# Side-chain replacements in a nanobody against ComFB

The target is competence protein ComFB from Bacillota, or possibly one domain of it.

Target sequence: MLMNYMEEIVSRYLDKILKDPEYASICKCNFCKDDIKAMALNNLNPFYITTKRGEVYAEYSSYEIQHQAEIIKEVIKAAEFVSLHPNH

Starting nanobody, numbered sequentially along the chain: EVQLQESGGGLVQAGGSLRLSCAASGRTSGILLMGWFRQAPGKEREFVAEIAWIGGITYYADSVKGRFTISRDNAKNTVYLQMNSLKPEDTAVYYCAARLIEGDYYDYWGQGTQVTVSS

The two are predicted to dock like this:
Amino acid sequence: MLMNYMEEIVSRYLDKILKDPEYASICKCNFCKDDIKAMALNNLNPFYITTKRGEVYAEYSSYEIQHQAEIIKEVIKAAEFVSLHPNH
Amino acid sequence: EVQLQESGGGLVQAGGSLRLSCAASGRTSGILLMGWFRQAPGKEREFVAEIAWIGGITYYADSVKGRFTISRDNAKNTVYLQMNSLKPEDTAVYYCAARLIEGDYYDYWGQGTQVTVSS
Repeated sequence: MLMNYMEEIVSRYLDKILKDPEYASICKCNFCKDDIKAMALNNLNPFYITTKRGEVYAEYSSYEIQHQAEIIKEVIKAAEFVSLHPNH
Repeated sequence: EVQLQESGGGLVQAGGSLRLSCAASGRTSGILLMGWFRQAPGKEREFVAEIAWIGGITYYADSVKGRFTISRDNAKNTVYLQMNSLKPEDTAVYYCAARLIEGDYYDYWGQGTQVTVSS
């Protein structure tokens, strides 16, 4: 199955970030979440992978490690931007 | 502009535990990541663990995964490294470091705290 693994990483990071008490006031509706994800993904390189039976190989974890600071940064920036400019 | 101060290092027997602390001061609101690094004599400094200032996303080097836990207390501007099941190869100077959201690197470093694990 072909997938963009960056979508999985961004979704997982956003879920954790939105649970932080410092972000208690940020809107967590599906529209705002999707806007945050879209903005973050548009500022990150995609990481297309193929999976067999949903297996996550060690090289995918290595990619996430190499780029995690950048990924966290873009998700945080997107969350703060969408919080100030909601489309709902 | 961020100042970092480590504490909690010391001598411990193999199999023992230690908890390191890193207090951050200055412009802490711009911190993206806090991390722990270590350097053994004659070796390159190596990554140990990191935690996102917001959201608490963590990552660990394979050599410490399952034994070390990084955590944060933003009310105290402090990051902790709980080190369990310590081994002699964990002996090193441990450095706290910070990366700002507007920075490209871990630009801020503490002075280091010595951890020595005896067999």

None of these binders has been made or assayed, and all structures and binding effects are computed predictions.

## Step 1: Arg99 to Tyr

Replacing Arg99 in the binder's CDR3 with Tyr is predicted to improve binding. The arginine only grazes target Ala69, whereas the tyrosine rests against it, and a ring plausibly suits this small nonpolar patch better than a charged group. Binder Leu32, Ile54 and Ile101 also gain contacts with target Ile76, Ile17 and Lys77, respectively, although binder Glu50 loses its hydrogen bond to target Gln68. Tyr99 is carried forward.

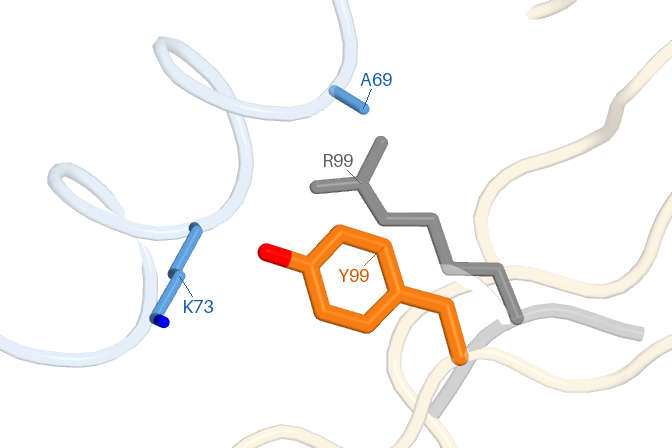
Arg99 to Tyr beside target Ala69 and Lys73, with the old side chain gray, the new one orange and target residues blue. Only one of the repeated predictions is pictured each time, with dashes for its possible hydrogen bonds; only those that persist from model to model count as bonds in the text.

## Step 2: Ala52 to Phe, Ile54 to Val and Ile101 to Leu

With Ala52 to Phe and Ile54 to Val in CDR2, and Ile101 to Leu in CDR3, the design ranks far worse than the best design so far. Beforehand, Ala52 touches target Ile72, Ile54 lies among target Ile17, Asp20, Glu22, Tyr23 and Ile76, and Ile101 meets target Ile76 and Lys77. The variant cannot be placed reliably on the target. A phenyl ring may be too large at position 52, but the three effects cannot be separated. None is kept.

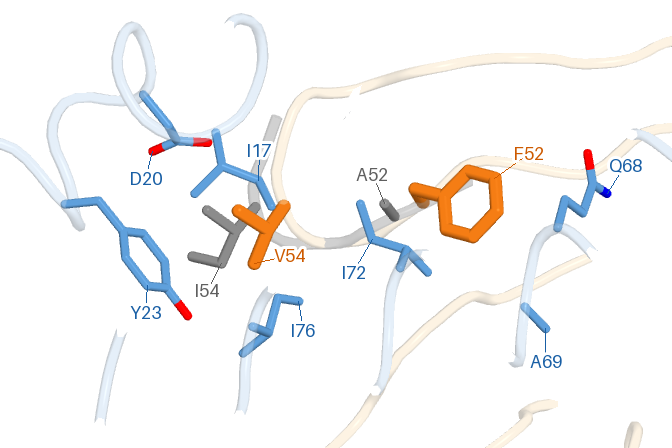
Ile54 to Val and Ala52 to Phe near target Ile17, Asp20, Tyr23, Ile72 and Ile76.

## Step 3: Met34 to Ile, Ile54 to Pro and Tyr59 to His

Predicted binding is much weaker when CDR1 Met34 becomes Ile and CDR2 Ile54 and Tyr59 become Pro and His. Position 34 has no persistent target contact in either form. Pro54 retains target Tyr23 and Ile76 but gives up Ile17, Asp20 and Glu22. His59 keeps the tyrosine's contact with target Gln68, adds a hydrogen bond to it and reaches target Ile65. The reduced coverage at position 54 may outweigh these gains, and the set is dropped.

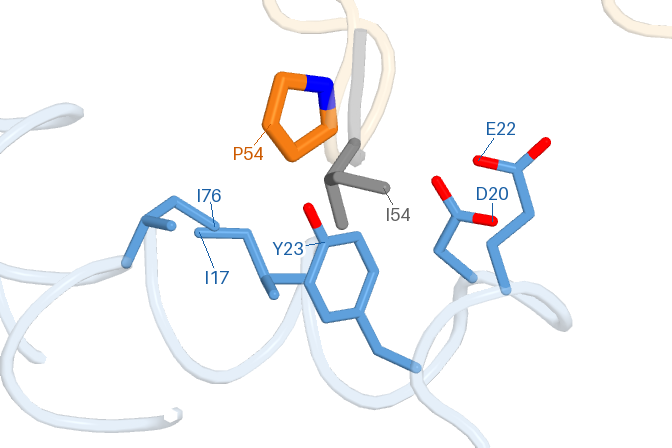
Ile54 to Pro with target Ile17, Asp20, Glu22, Tyr23 and Ile76.

## Step 4: Leu32 to Trp, Thr58 to Ile and Ile101 to Met

Together, Leu32 to Trp in CDR1, Thr58 to Ile in CDR2 and Ile101 to Met in CDR3 are predicted to impair binding severely. Leu32 had covered target Ile72, Lys73 and Ile76, with Ile101 alongside at target Ile76 and Lys77, while Thr58 only brushed target Gln68. No dependable binding arrangement emerges for the variant. Tryptophan may overfill the leucine's space against the helix, though this is not tested alone. All three are discarded.

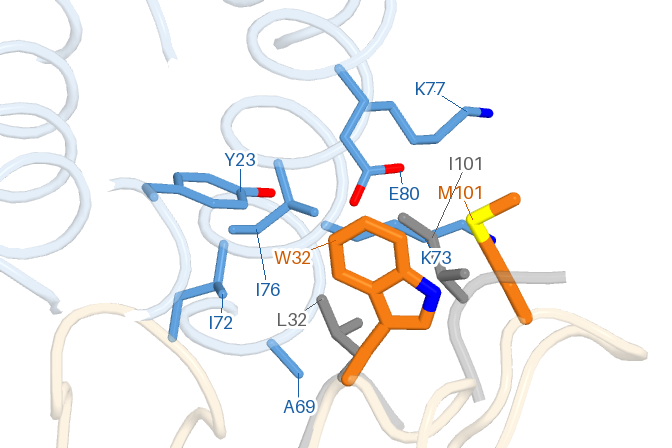
Leu32 to Trp and Ile101 to Met, overlaid on the earlier pose, near target Ile72, Lys73, Ile76 and Lys77.

## Step 5: Leu32 to Asn, Leu33 to Arg and Glu50 to Asp

The variant carrying Leu32 to Asn and Leu33 to Arg in CDR1, with Glu50 to Asp in CDR2, ranks far worse. Its position on the target is uncertain. The two leucines had supplied a nonpolar face to target Ala69, Ile72, Lys73 and Ile76, whereas Glu50 had little contact with target Gln68. Burying an amide and a charge against mostly hydrocarbon surface would be costly, which may explain the result. The replacements are not retained.

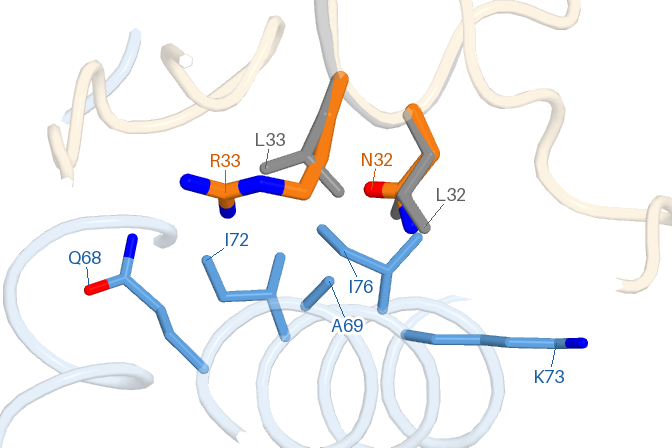
Leu32 to Asn and Leu33 to Arg, overlaid on the earlier pose, near target Ala69, Ile72, Lys73 and Ile76.

## Step 6: Ile54 to Pro

On its own, Ile54 to Pro makes predicted binding much weaker. The proline touches target Ile17, Tyr23, Ile72 and Ile76, but not Asp20 or Glu22. Binder Leu32 and Ile101 both lose target Ile76, and binder Ala52 loses target Ile72, while binder Leu32 and Leu33 gain target Ala69 and Gln68, respectively. Proline restricts the backbone and may, in this sequence, reseat the loops unfavorably. It could therefore account for the loss in step 3, and Ile54 stays.

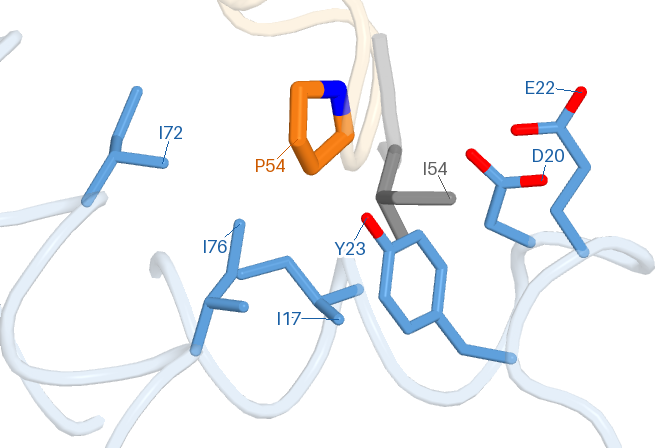
Ile54 to Pro among target Ile17, Asp20, Glu22, Tyr23, Ile72 and Ile76.

## Step 7: Ile57 to Val, Thr58 to Ser and Tyr59 to Arg

Three adjacent CDR2 replacements, Ile57 to Val, Thr58 to Ser and Tyr59 to Arg, give a design that ranks worse. The binder shifts on the target. Ile57 had bridged target Tyr13, Lys16 and Ile72, but Val57 meets target Gln68 instead. Ser58 has no lasting contact, and Arg59 lies against target Ile65 rather than Gln68. Binder Leu32 and Ala52 also leave target Ile72, and Leu32 leaves target Ile76. Lost hydrophobic packing is a likely cause, and the step 1 design remains the best so far.

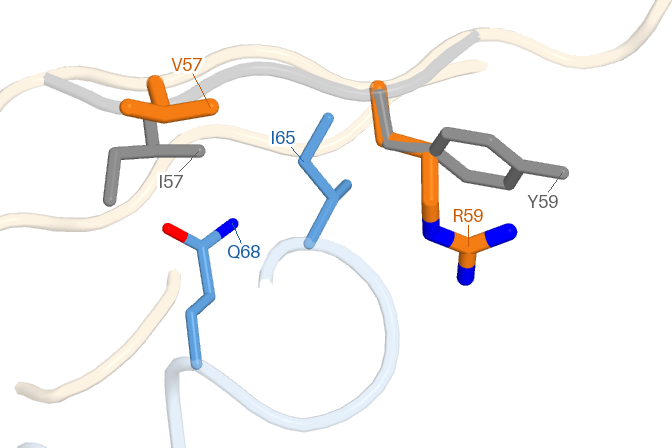
Ile57 to Val and Tyr59 to Arg near target Ile65 and Gln68, with the old binder overlaid on the new pose.

## Step 8: Leu32 to Glu, Leu33 to Tyr and Tyr59 to Asn

Changing Leu32 to Glu, Leu33 to Tyr and Tyr59 to Asn is predicted to impair binding greatly. The original residues span the target helix from Gln68 to Ile76, and without them the model finds no trustworthy placement. Glu32 might in principle pair with target Lys73, but it would also bring a charge next to target Ile72 and Ile76. No single replacement can be blamed, and none is kept.

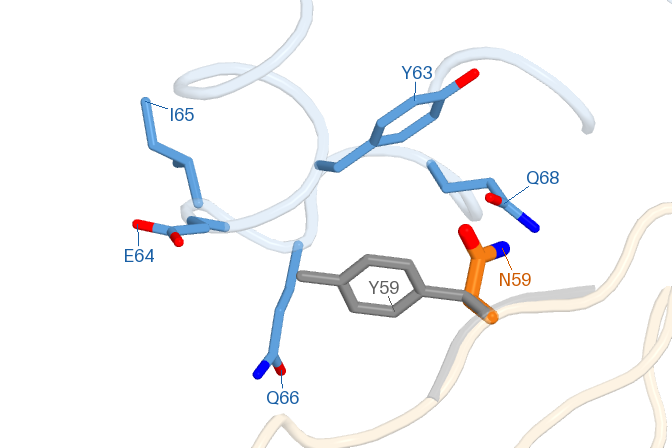
Tyr59 to Asn, overlaid on the earlier pose, near target Glu64, Ile65 and Gln68.

## Step 9: Met34 to Ile, Glu50 to Thr and Tyr59 to His

With Met34 to Ile, Glu50 to Thr and Tyr59 to His, predicted binding is stronger. Ile34 stays clear of the target. Thr50 hydrogen-bonds to target Gln68, which the glutamate scarcely reached. Whereas Tyr59 touched only target Gln68, His59 lies against target Glu64, Ile65 and Gln68 and hydrogen-bonds to target Tyr13 and Glu64. Compact polar side chains appear to suit this polar part of the site.

Elsewhere, the backbone of binder Gly103 gains a hydrogen bond to target Lys73, and binder Leu32 and Leu33 gain target Ala69 and Gln68. Binder Leu32, Ala52 and Ile54 lose their packing with target Ile76, Ile72 and Ile17, respectively. The benefit belongs to the set, and all three replacements are carried forward.

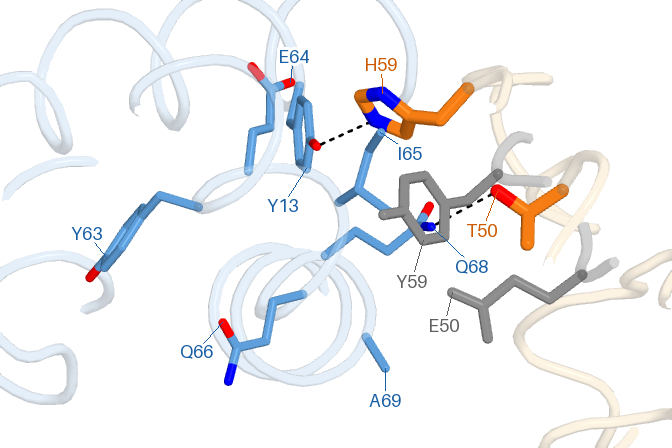
Tyr59 to His and Glu50 to Thr with target Tyr13, Glu64, Ile65 and Gln68.

## Step 10: Ala52 to Met, Ile57 to Val and Asp104 to Leu

Ala52 to Met, Ile57 to Val and the CDR3 replacement Asp104 to Leu yield a design that ranks far worse than the best so far. Met52 reaches target Ile72 more fully than alanine does, but the shorter Val57 keeps only target Tyr13 and Lys16, losing Ile17 and Ile72. Leu104 lacks even the aspartate's marginal contact with target Lys73. Binder Leu32 loses target Ala69 and Ile72, and binder His59 loses packing with target Gln68. Gains at binder Leu33 and Ile54 apparently do not compensate, and the set is rejected.

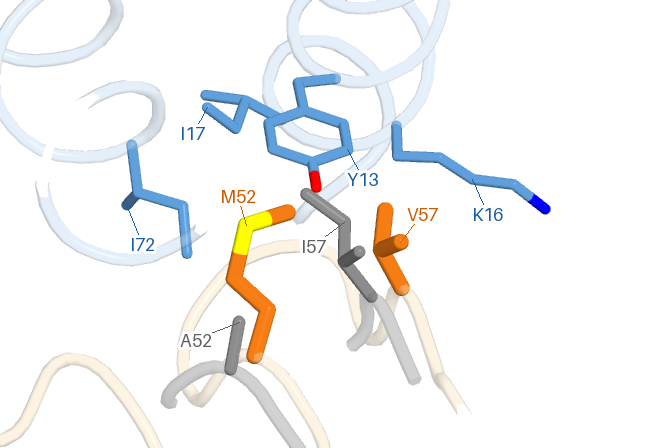
Ile57 to Val and Ala52 to Met with target Tyr13, Lys16, Ile17 and Ile72.

## Step 11: His59 to Ser

Replacing His59 with Ser is predicted to impair binding. Serine hydrogen-bonds to target Gln68, but the histidine's bonds to target Tyr13 and Glu64 disappear, as does its packing against target Glu64, Ile65 and Gln68. Binder Leu33 also loses target Gln68. Polarity alone seems insufficient here without the reach and surface of a ring, so His59 stays.

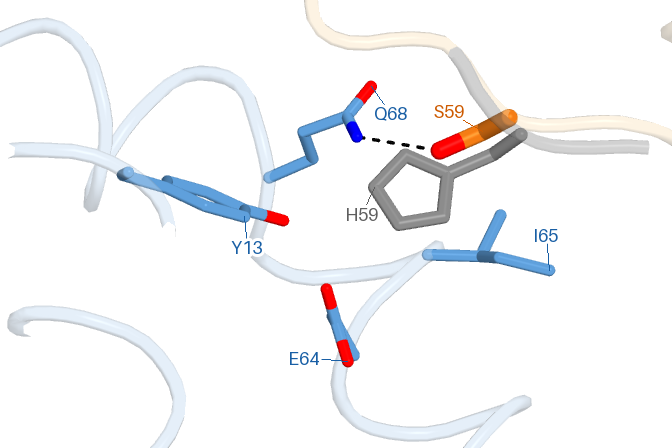
His59 to Ser beside target Tyr13, Glu64, Ile65 and Gln68.

## Step 12: Ile54 to His, His59 to Arg and Ile101 to Tyr

Predicted binding becomes much weaker with Ile54 to His, His59 to Arg and Ile101 to Tyr. The binder shifts, and His54 trades the isoleucine's contact with target Asp20 for a hydrogen bond to target Glu22. Arg59 forms a salt bridge with target Glu64, but loses target Tyr13 and Gln68 and approaches the like-charged target Arg12. Tyr101 only skims target Lys73 and Lys77. Repulsion and the altered seating may offset the salt bridge, and none of the three is kept.

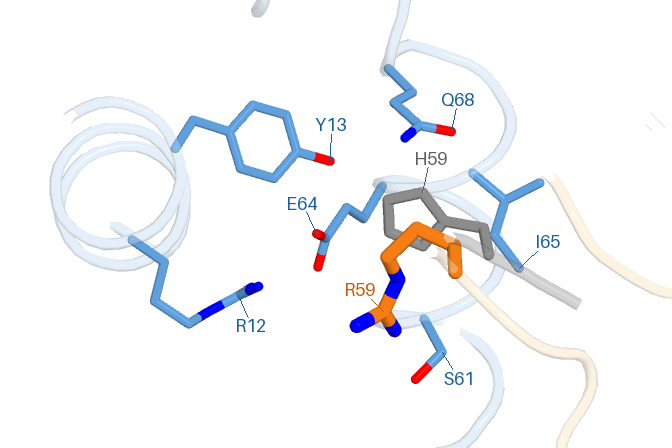
His59 to Arg near target Arg12, Tyr13, Glu64, Ile65 and Gln68.

## Step 13: Thr50 to Ala, Ile57 to Met and Tyr99 to Val

The combination of Thr50 to Ala, Ile57 to Met and Tyr99 to Val ranks far worse. Ala50 has no hydroxyl to bond with target Gln68, and Val99 hardly reaches target Ala69. Met57 preserves the isoleucine's contacts, while binder Leu33 gains target Ile72 and binder Ile54 gains target Tyr23 and Ile76. The contacts thus point tentatively to the two shortened side chains. The step 9 design stands.

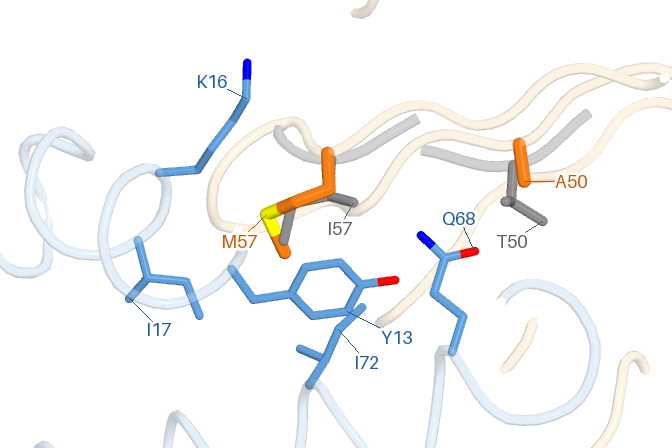
Ile57 to Met and Thr50 to Ala with target Tyr13, Lys16, Ile17, Gln68 and Ile72.

## Step 14: Leu32 to Glu, Leu33 to Ile and Tyr99 to Phe

Introducing Leu32 to Glu, Leu33 to Ile and Tyr99 to Phe is predicted to impair binding sharply. All three original residues touch target Ala69, with Leu32 extending to target Ile72 and Lys73 and Leu33 to target Gln68. The variant's placement is again unreliable. The charge at position 32 is the most drastic chemical change and a reasonable suspect, although it is not isolated. The set is discarded.

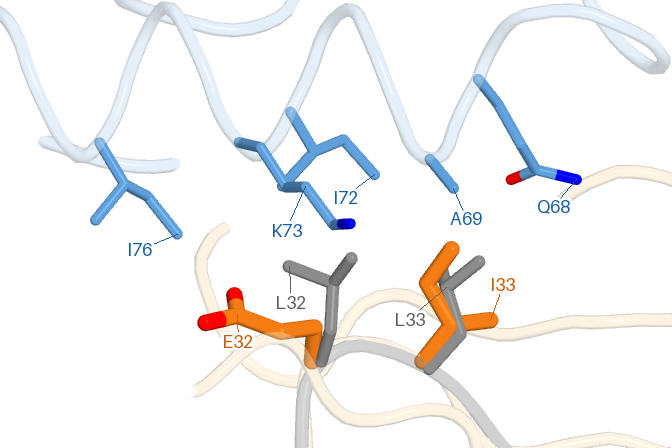
Leu33 to Ile and Leu32 to Glu, overlaid on the earlier pose, near target Gln68, Ala69, Ile72 and Lys73.

## Step 15: Ile54 to Pro, Tyr99 to Leu and Tyr105 to Glu

With Ile54 to Pro in CDR2, and Tyr99 to Leu and Tyr105 to Glu in CDR3, the design ranks better. By this stage Ile54 rests only on target Asp20, whereas Pro54 settles among target Ile17, Tyr23, Ile72 and Ile76. Leu99 maintains the contact with target Ala69, and position 105 has no consistent target contact before or after. Binder Asp104 gains a salt bridge to target Lys73, though binder Leu32 loses target Ile72.

Proline reaches the same residues as in step 6, with the opposite outcome. It now replaces a poorly engaged isoleucine, which may explain the difference, but the CDR3 replacements could equally be responsible. All three are carried forward.

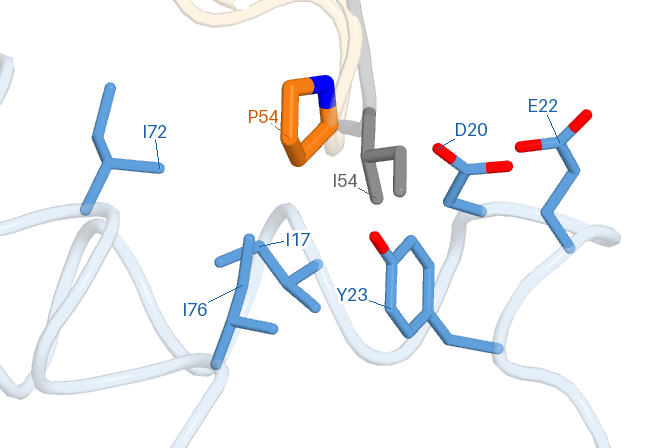
Ile54 to Pro with target Ile17, Asp20, Tyr23, Ile72 and Ile76.

## Step 16: His59 to Glu

His59 to Glu leaves predicted binding weaker. The glutamate keeps a hydrogen bond to target Tyr13, but loses those to target Glu64 and Gln68, along with packing against target Tyr13 and Ile65. Its negative charge sits near target Glu64, where repulsion is likely. Binder Pro54 also loses target Ile17. His59 is retained.

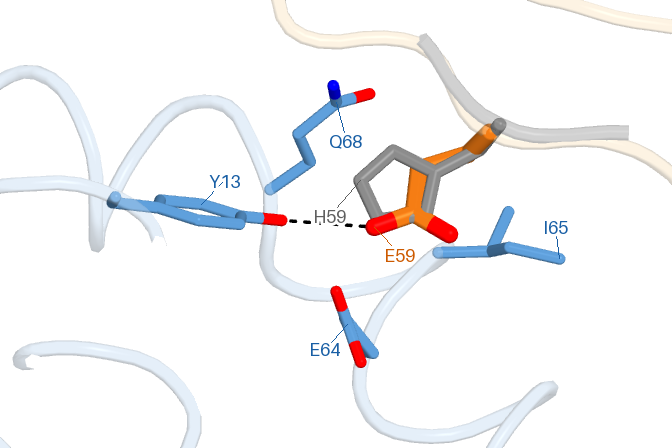
His59 to Glu beside target Tyr13, Glu64, Ile65 and Gln68.

## Final design

The best design overall is that of step 15, which ranks far better than the start and has a confidently predicted interface. Its net replacements are Met34 to Ile, Glu50 to Thr, Ile54 to Pro, Tyr59 to His, Arg99 to Leu and Tyr105 to Glu.

Final sequence: EVQLQESGGGLVQAGGSLRLSCAASGRTSGILLIGWFRQAPGKEREFVATIAWPGGITHYADSVKGRFTISRDNAKNTVYLQMNSLKPEDTAVYYCAALLIEGDEYDYWGQGTQVTVSS

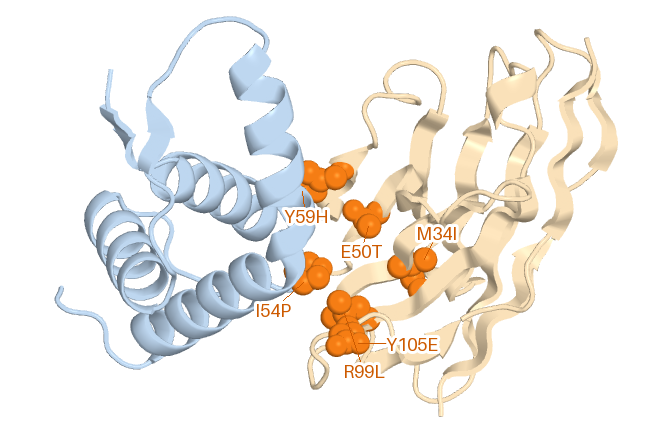
The final complex, with the target pale blue, the binder pale orange and side chains that differ from the start as orange spheres.

## What the predictions favor against ComFB

The predictions favor medium-sized nonpolar side chains over the target's helical surface. Binder Leu32, Leu33 and Leu99 surround target Ala69, Ile57 spans target Tyr13, Lys16, Ile17 and Ile72, and framework Phe47 covers target Ile65. Binder Pro54 fits the patch of target Ile17, Tyr23, Ile72 and Ile76, but is favored only alongside the other final replacements.

Around this core, the predictions favor well-placed polar groups. Binder His59 hydrogen-bonds to target Tyr13, Glu64 and Gln68, and binder Thr50 also bonds to Gln68. The backbone of binder Gly55 engages target Asp20, while target Lys73 is held by binder Asp104 and the backbones of binder Ile101 and Gly103.

The clearest replacements to avoid are Ser or Glu for His59, and Pro54 without its accompanying changes, since each is tested singly. Polar or bulky residues at binder position 32, larger residues at 52, Val at 57 and Arg at 59 also appear disfavored, although that evidence comes only from combined replacements.